Q: The target is a DUF302 domain-containing protein from Bacillota.

Target sequence: MGLVYEKSTNKSLTEAISSLESNLKESGFGILWQLNFKDKLQEKGLEFKNDFVVLEVCNPKQAKEVLEENIHIGYVLPCKMVVRREDDKTYIGMTSPEVLIGLFEGSDLKEVAKKVEESLKNSIEASL

Starting minibinder: SIREEFRKFLDAINGFEDRPELYLVLKTNFALSLMGLAAQADDEEEREEIEDAAAEVFGVDNFDDLFEAAAEGSVEIIRRFSQ

Structure prediction before any mutation:
């Protein structure tokens, strides 16, 4: 898996975010906060035409497991997901937690990182 | 202090400067995390302290410049690593 996993859907921005939130919750992940860069950058007069929503997501139990194994994983948490619009399509994606967590040493860390990756990937796919 | 903690995190991320694709992702994600921390602050004084510390550590003039950098980084990540 590369650094980014992203898939398209015909859902609207709002439908995609609602679906993602519901599916994340079923996997034990909550959304800590989100921000639409379009609105913020346009306030500053910058050209940013398309919705680009960044979401920070966290499963507290899995976060605790990886941080106990290696505290420096805090540099890559919470996990970041994106829901954005482009060319009349909505895209749901993430930077790969498996790749980012995998930068750090830990005896069981690879297995936990894979579980995090699979949970988020399944949530994306269920929301398409 | 929160400045010292933020600087320590960024110094660790700067250890990846010779791996520019990972460095872009790590630095962008850290900026996003600081934006989230500020947004979740309990009051305006705490929020301003977080924002000022974040801007100082990243070497930008103000927190709004950090937003711009994070947005540019996020778009660049998609451009580089999505097909």
């Amino acid at each position: 898996m590369g650094l980014v996993y992203e898939k398209s859907t015909n859902k609207s921005l709002t439908e995609a975010i609602s679906s993602l939130e519901s599916n994340l919750k079923e996997s034990g992940f909550g959304i800590l906060w989100q921000l639409n860069f379009k609105d913020k950058l346009q306030e500053k007069g910058l050209e940013f035409k398309n919705d680009f929503v960044v979401l920070e997501v966290c499963n507290p139990k899995q976060a605790k497991e990886v941080l106990e194994e290696n505290i420096h994983i805090g540099y890559v948490l919470p996990c970041k997901m994106v829901v954005r619009r482009e060319d009349d399509k909505t895209y749901i994606g993430m930077t790969s937690p498996e790749v980012l967590i995998g930068l750090f040493e830990g005896s069981d860390l690879k297995e936990v990182a894979k579980k995090v990756e699979e949970s988020l990937k399944n949530s994306i796919e269920a929301s398409l | 202090s929160i400045r010292e903690e933020f600087r320590k995190f960024l110094d660790a991320i700067n250890g990846f400067e010779d791996r520019p694709e990972l460095y872009l992702v790590l630095k962008t994600n850290f900026a996003l995390s600081l934006m989230g921390l500020a947004a979740q602050a309990d009051d305006e004084e705490e929020r301003e302290e977080i924002e000022d510390a974040a801007a100082e550590v990243f070497g930008v003039d103000n927190f709004d410049d950090l937003f711009e950098a994070a947005a540019e980084g996020s778009v660049e990540i998609i451009r580089r690593f999505s097909q």

A: All structures and effects on binding here are model predictions, with nothing measured in an assay.

Q: What does Met35→Ile do in the binder's helix 2?

A: Predicted binding is weaker, so the starting design remains the template. Either side chain rests against target Trp33, but binder Asn29 loses its contact with target Lys80. A β-branched residue may fit this helical site less well than flexible methionine.

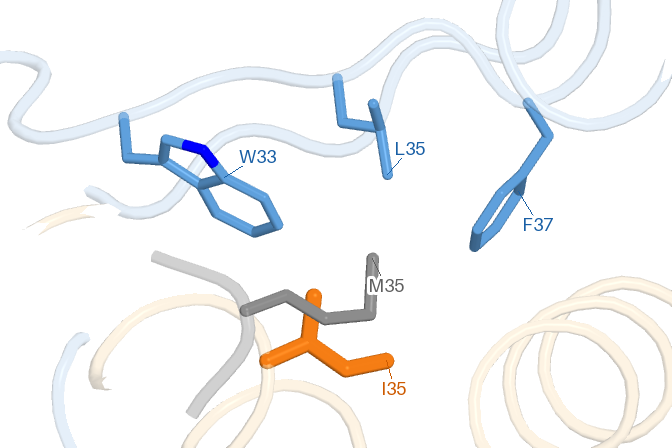
Met35→Ile near target Trp33, Leu35 and Phe37, with the old side chain gray, the new one orange and target residues blue. The close-ups each come from a single predicted structure, whose polar contacts are dashed; a bond that most other predictions lack is treated as absent in the text.

Q: What about Leu32→Glu in binder helix 2 with Val75→Glu in helix 4?

A: Predicted affinity is far lower. In the template, binder Leu32 meets target Phe37, Val54 and Lys80, and binder Val75 meets target Phe48 and Phe52. The mutant cannot be placed reliably on the target. Burying carboxylates against these largely nonpolar patches is probably costly, though neither change is tested alone.

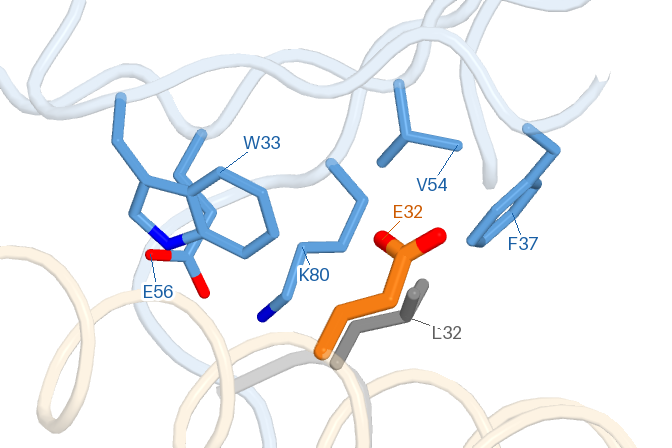
Leu32→Glu laid onto the template's pose, with target Trp33, Phe37, Val54, Glu56 and Lys80.

Q: How does Glu21→Met in helix 2 fare?

A: It is predicted to be deleterious. The glutamate grazes target Leu3, whereas methionine finds no lasting partner. Binder Asn29 gains target Val76, but binder Val25 loses target Thr95. The change may simply leave a nonpolar side chain exposed to water.

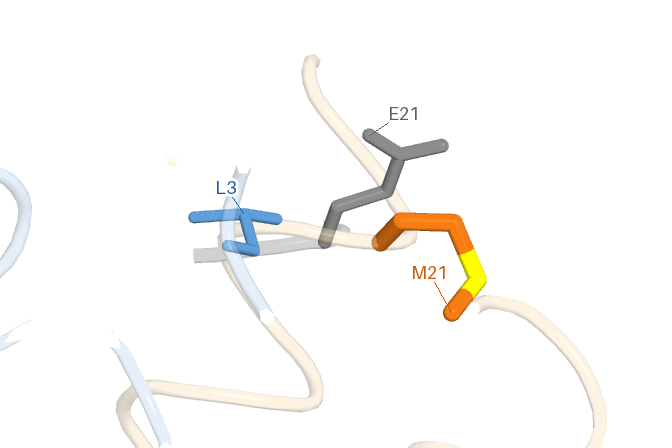
Glu21→Met beside target Leu3.

Q: And Asn29→His, further along that helix?

A: Predicted binding is stronger, and this mutant becomes the template. Asparagine lies against target Lys80. Histidine keeps that contact, reaches target Thr95 and Leu100, and hydrogen-bonds to Thr95. Its ring seems to suit this mixed patch by offering both a packing surface and polar nitrogens.

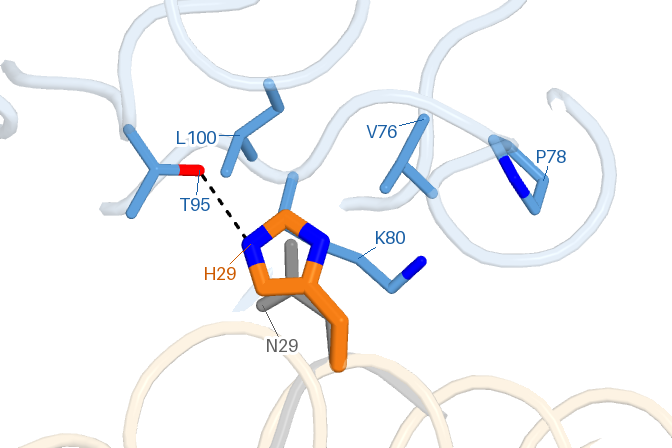
Asn29→His among target Lys80, Thr95 and Leu100.

Q: What follows from Met35→Pro in helix 2 with Glu68→Gln in helix 4?

A: The pair is predicted to be strongly deleterious. Proline still touches target Trp33. Glutamine keeps target Leu46 but gives up the glutamate's salt bridge to target Lys44, and binder Val75 loses target Phe52. Proline lacks the backbone NH that a helix needs, so distortion is plausible, but the lost charge could also contribute.

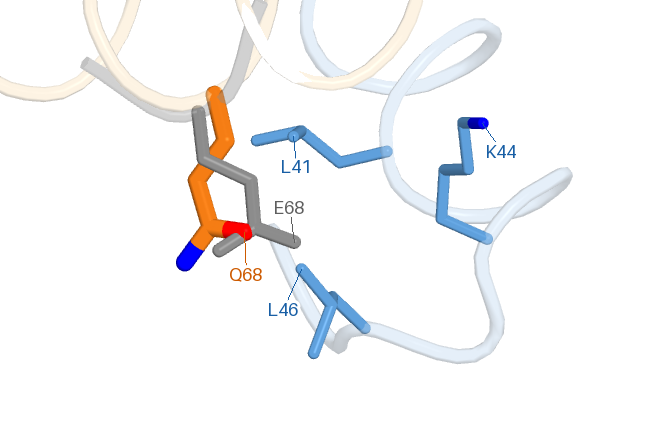
Glu68→Gln with target Leu41, Lys44 and Leu46.

Q: How about Ala12→Phe in helix 1 with Gln40→Arg in helix 2?

A: Predicted affinity is higher, and both changes enter the template. Phenylalanine keeps alanine's contact with target Tyr75 and extends to target Phe104. Where glutamine only skims target Leu32, Trp33 and Glu56, arginine lies along that leucine and forms a salt bridge with Glu56. Binder Leu22 loses target Leu103. Aromatic packing, charge pairing or both could account for the gain.

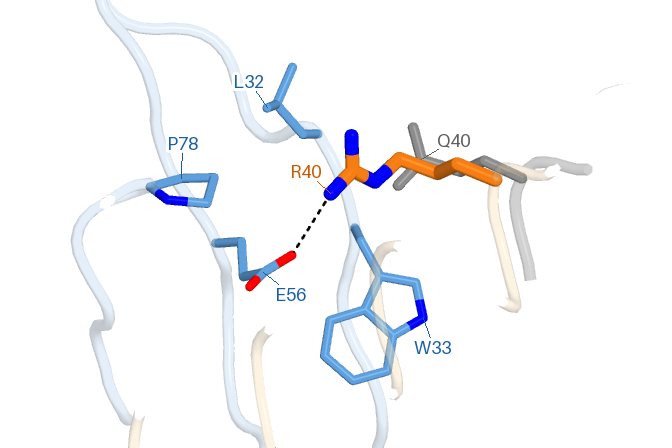
Gln40→Arg near target Leu32, Trp33 and Glu56.

Q: What happens with Phe9→Met and Phe12→Ile, both in helix 1?

A: Predicted binding is weaker. At position 9, phenylalanine contacts target Tyr75, and methionine adds target His72, Val76 and Phe104. At position 12, isoleucine trades Tyr75 and Phe104 for His72. Binder Phe6, Leu22 and His29 also gain target Tyr75, Leu103 and Val76, respectively. The wider contacts apparently fail to make up for removing the aromatic rings.

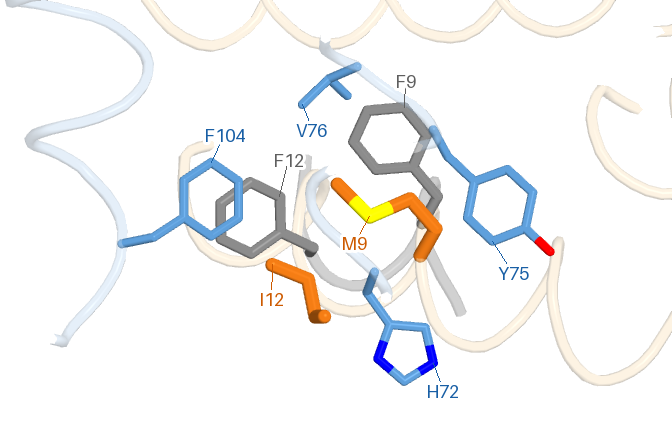
Phe9→Met and Phe12→Ile with target His72, Tyr75, Val76 and Phe104.

Q: What is the effect of Gly36→Leu in helix 2?

A: This mutant has lower predicted affinity. Glycine hardly meets target Trp33 and Glu56, while leucine presses on both and on target Pro78. Binder Arg40 exchanges its Glu56 salt bridge and its packing against target Leu32 for a hydrogen bond to that leucine's backbone, and binder His29 loses packing with target Thr95. The added bulk appears to displace useful neighbors.

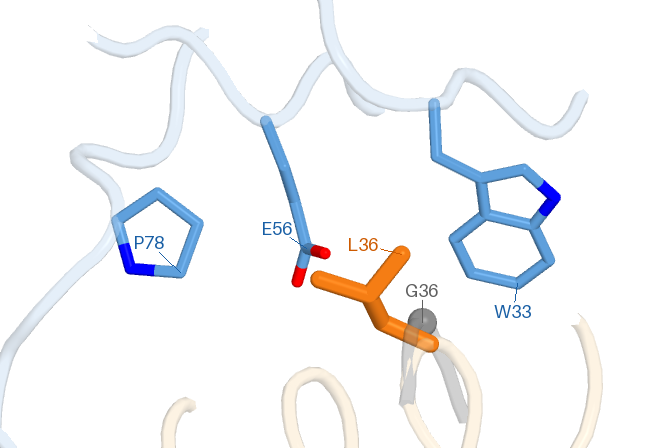
Gly36→Leu beside target Trp33, Glu56 and Pro78.

Q: And Phe9→His in helix 1?

A: It is predicted to be beneficial and joins the template. Like phenylalanine, histidine sits against target Tyr75, but it also hydrogen-bonds to that residue's backbone. Elsewhere, binder Ser33 gains a hydrogen bond to target Glu56. Keeping a flat ring while adding a polar interaction is the likely advantage.

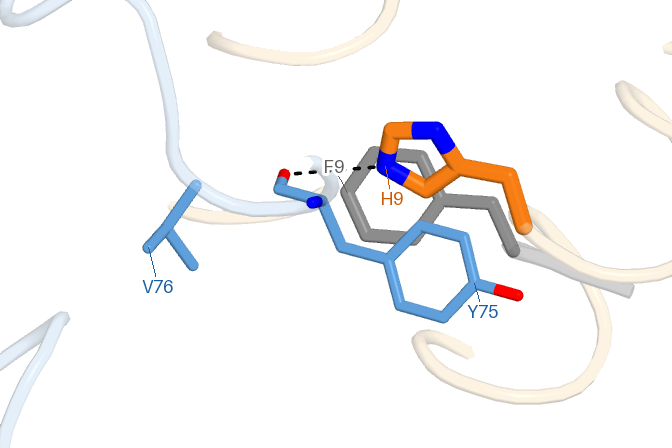
Phe9→His with target Tyr75 and Val76.

Q: What does Ser74→Ala do in helix 4?

A: Predicted affinity is about the same, so the template keeps serine. Both residues touch target Phe52, and alanine adds target Phe37, while binder Ser33 loses its hydrogen bond to target Glu56. The gain and loss may offset each other.

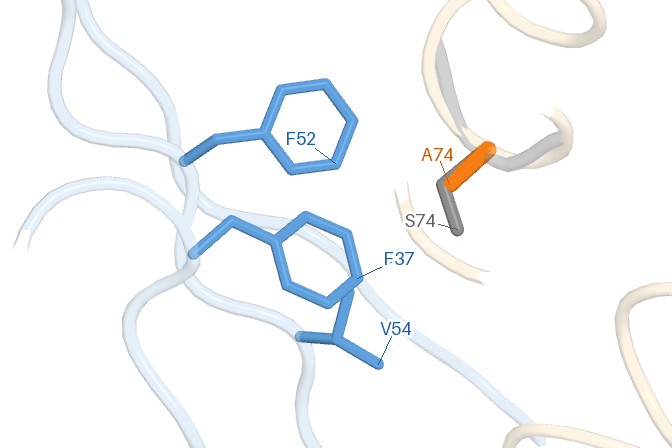
Ser74→Ala near target Phe37, Phe52 and Val54.

Q: How does Phe12→Tyr in helix 1 compare?

A: The change is predicted to be neutral, and phenylalanine stays. Either ring contacts target Tyr75 and Phe104, suggesting that the hydroxyl is tolerated but adds little.

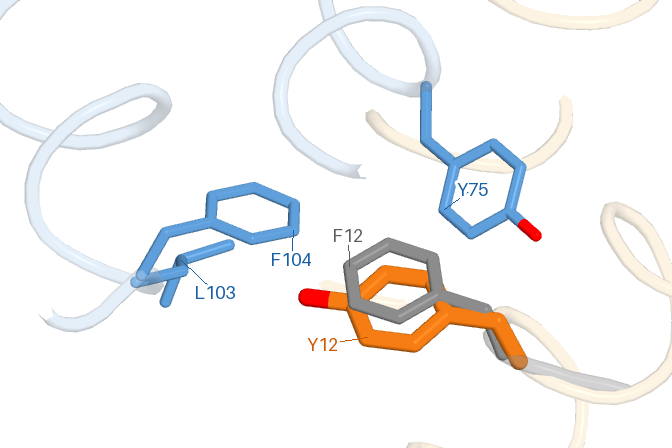
Phe12→Tyr with target Tyr75, Leu103 and Phe104.

Q: What about Ala70→Lys in helix 4?

A: Predicted binding is much weaker. Alanine nestles against target Phe37, which lysine only brushes. Binder Val25 loses target Leu100, binder Leu32 loses target Lys80, and binder Ser82 loses a hydrogen bond to target Glu6. Such scattered losses suggest that a long, charged side chain here shifts the binder on the target.

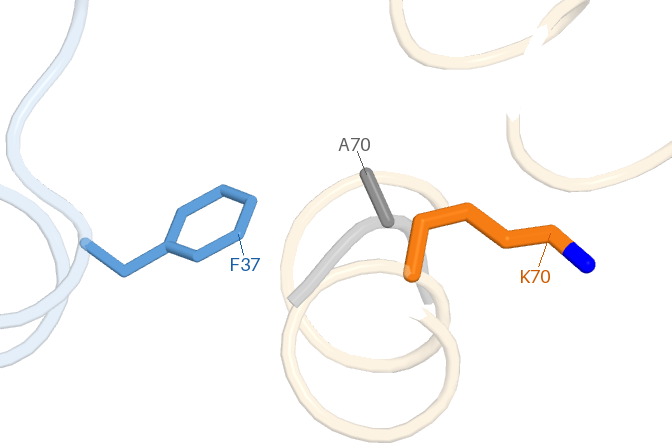
Ala70→Lys beside target Phe37.

Q: And Phe16→Leu in helix 1?

A: Predicted binding is essentially unchanged, and the template stands. Leucine lacks phenylalanine's contact with target Leu103 and finds no steady replacement, while binder Leu26 moves from Leu103 to target Val76. The ring's contact therefore seems dispensable.

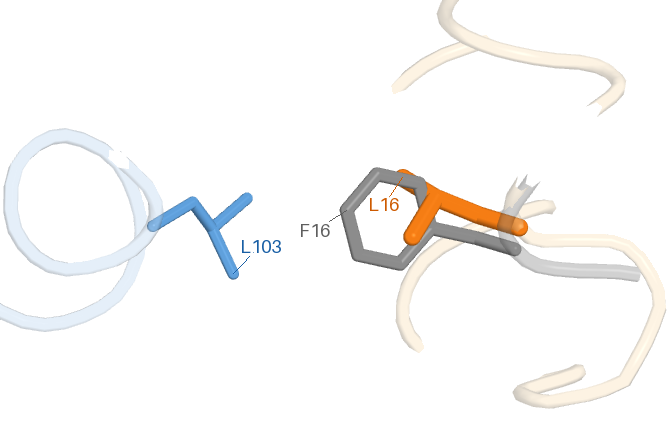
Phe16→Leu near target Leu103.

Q: What comes of Asp64→Gln in helix 4?

A: It is predicted to be neutral and is not carried forward. Both side chains lie against target Lys44. Aspartate forms a salt bridge with that lysine in some designs, though not in this template, so its charge may matter little.

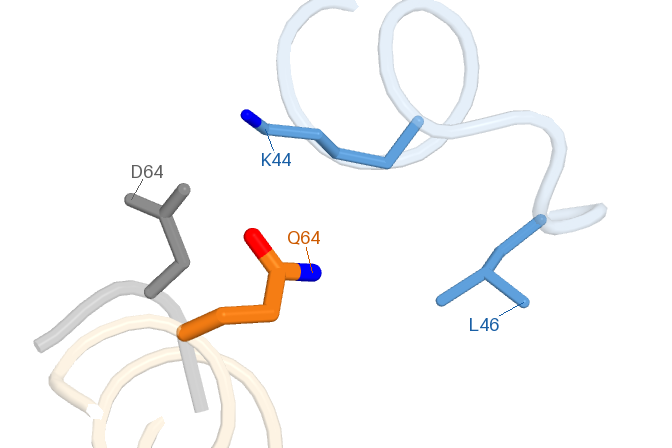
Asp64→Gln with target Lys44 and Leu46.

Q: How do the binder's Leu32→Ile in helix 2 and Glu68→Ala in helix 4 fare together?

A: Predicted affinity is higher, making this mutant the template. Isoleucine keeps target Val54 and Lys80 and exchanges target Phe37 for Glu56. Glutamate at position 68 rests on target Lys44 and Leu46, whereas alanine only grazes target Leu41 and Leu46. Binder Ala71 gains target Phe48. Isoleucine may fit better, or alanine may let helix 4 settle closer; this mutant cannot separate the two.

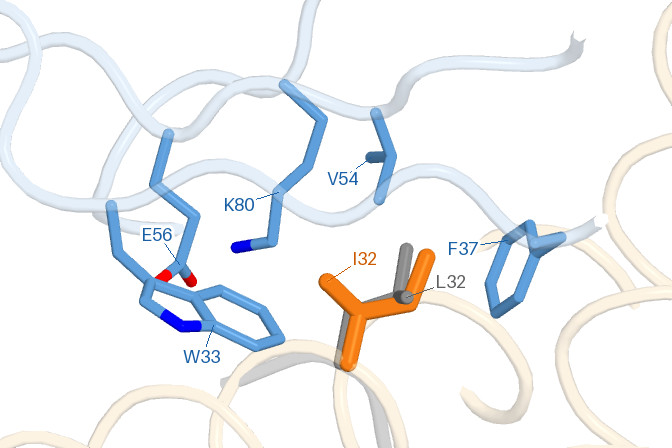
Leu32→Ile among target Phe37, Val54, Glu56 and Lys80.

Q: What does Ala71→Gly do in helix 4?

A: The change is predicted to be deleterious. Alanine's methyl group sits against target Phe37 and Phe48, which glycine scarcely reaches. Binder Met35 picks up Phe37, but that apparently does not compensate. Glycine's flexibility may also loosen the helix.

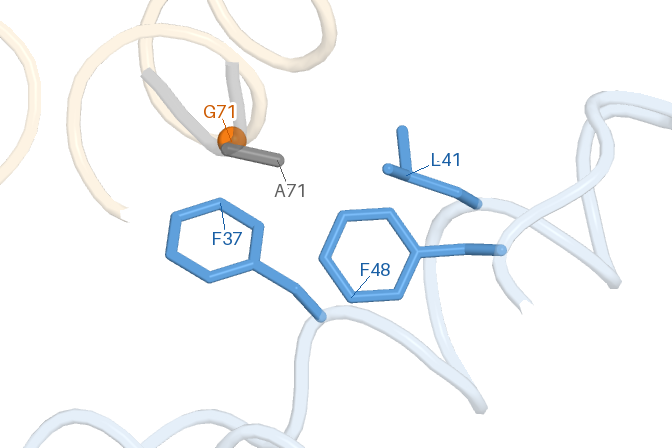
Ala71→Gly near target Phe37, Leu41 and Phe48.

Q: What about Leu22→Ile with Leu26→Arg, both in helix 2?

A: Predicted affinity is much lower. Binder Leu22 has only glancing contact with target Leu3, Val99 and Leu103, while isoleucine settles on Leu103. At position 26, arginine leaves Leu103, touches target Phe104 and hydrogen-bonds to the backbone of target Leu100. A charge in this nonpolar patch may cost more than the bond returns, although isoleucine could share the blame.

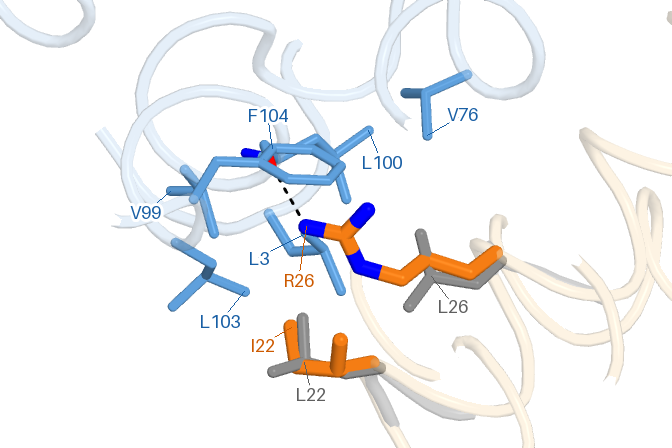
Leu26→Arg and Leu22→Ile with target Leu3, Val99, Leu100, Leu103 and Phe104.

Q: And Phe12→Glu in helix 1?

A: The mutant's predicted binding is weaker. Glutamate retains target Tyr75 but loses target Phe104, while binder Leu22 gains target Leu103. Together with the neutral tyrosine change, this suggests that the site prefers an aromatic ring spanning Tyr75 and Phe104.

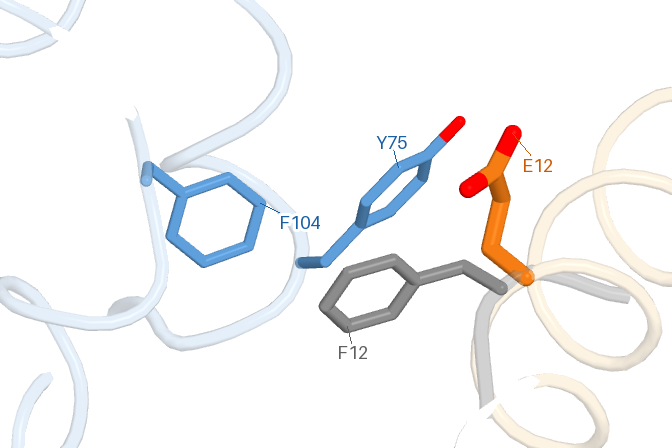
Phe12→Glu beside target Tyr75 and Phe104.

Q: What happens with Glu21→Tyr and Ile32→Leu in helix 2?

A: Together they are predicted to be strongly deleterious. Tyrosine touches target Leu3, as glutamate does. Leucine keeps target Val54 but swaps target Glu56 and Lys80 for Trp33 and Phe37. Binder Ser33 loses its hydrogen bond to Glu56, the salt bridge with target Lys44 passes from binder Asp64 to Asp65, and binder Phe67 replaces Ala70 against Phe37. This fits a preference for isoleucine at position 32, but the tyrosine may also be responsible.

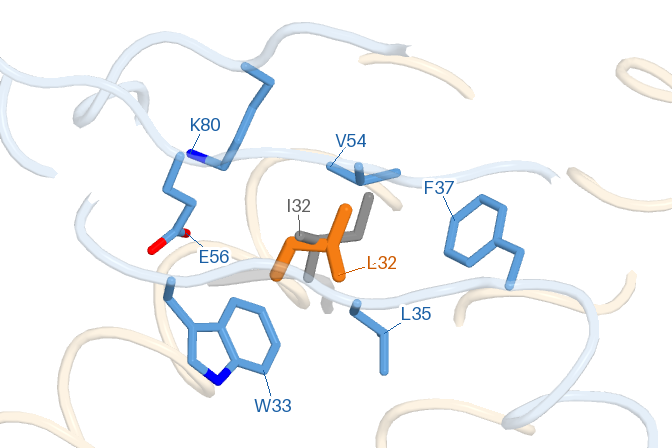
Ile32→Leu among target Trp33, Phe37, Val54, Glu56 and Lys80.

Q: Which design is best overall?

A: It is the template carrying Phe9→His, Ala12→Phe, Asn29→His, Leu32→Ile, Gln40→Arg and Glu68→Ala. Its predicted binding is far stronger than the starting design's, and its interface is modelled with confidence.

Final sequence: SIREEFRKHLDFINGFEDRPELYLVLKTHFAISLMGLAARADDEEEREEIEDAAAEVFGVDNFDDLFAAAAEGSVEIIRRFSQ

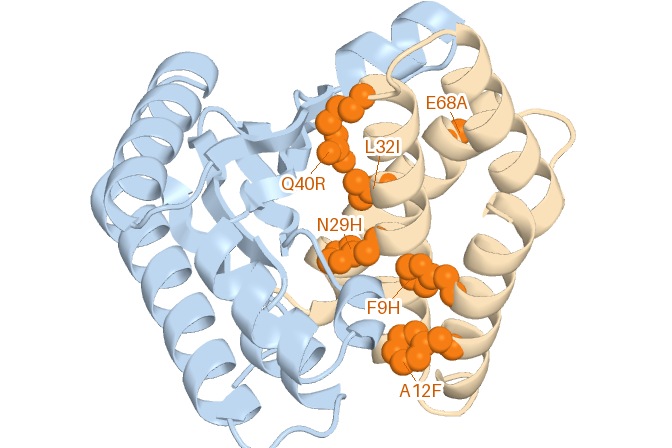
The whole final complex, with the target pale blue, the binder pale orange and side chains that differ from the start as orange spheres.

Q: What does this target want from a binder?

A: The predictions favor nonpolar packing supported by well-placed polar groups. On binder helix 1, that means rings: His9 bonding to the backbone of target Tyr75, and phenylalanine or tyrosine at position 12 against target Tyr75 and Phe104.

On helix 2, they favor His29 bonding to target Thr95. The best design also has Ile32 against target Val54, Ser33 bonding to target Glu56 and Lys80, and Arg40 paired with Glu56, though none of these is tested alone. Methionine is preferred to isoleucine at position 35, beside target Trp33.

On helix 4, they favor small Ala70 and Ala71 against target Phe37, with nonpolar Val75 retained against target Phe48 and Phe52. Binder positions 16, 64 and 74 tolerate the changes tried.

The predictions argue against bulk at binder position 36, glycine at 71, lysine at 70 and glutamate at 12. Paired changes also caution against proline at 35 and charge at 26, 32 or 75. Extra contacts alone do not ensure higher predicted affinity, especially when they displace existing interactions.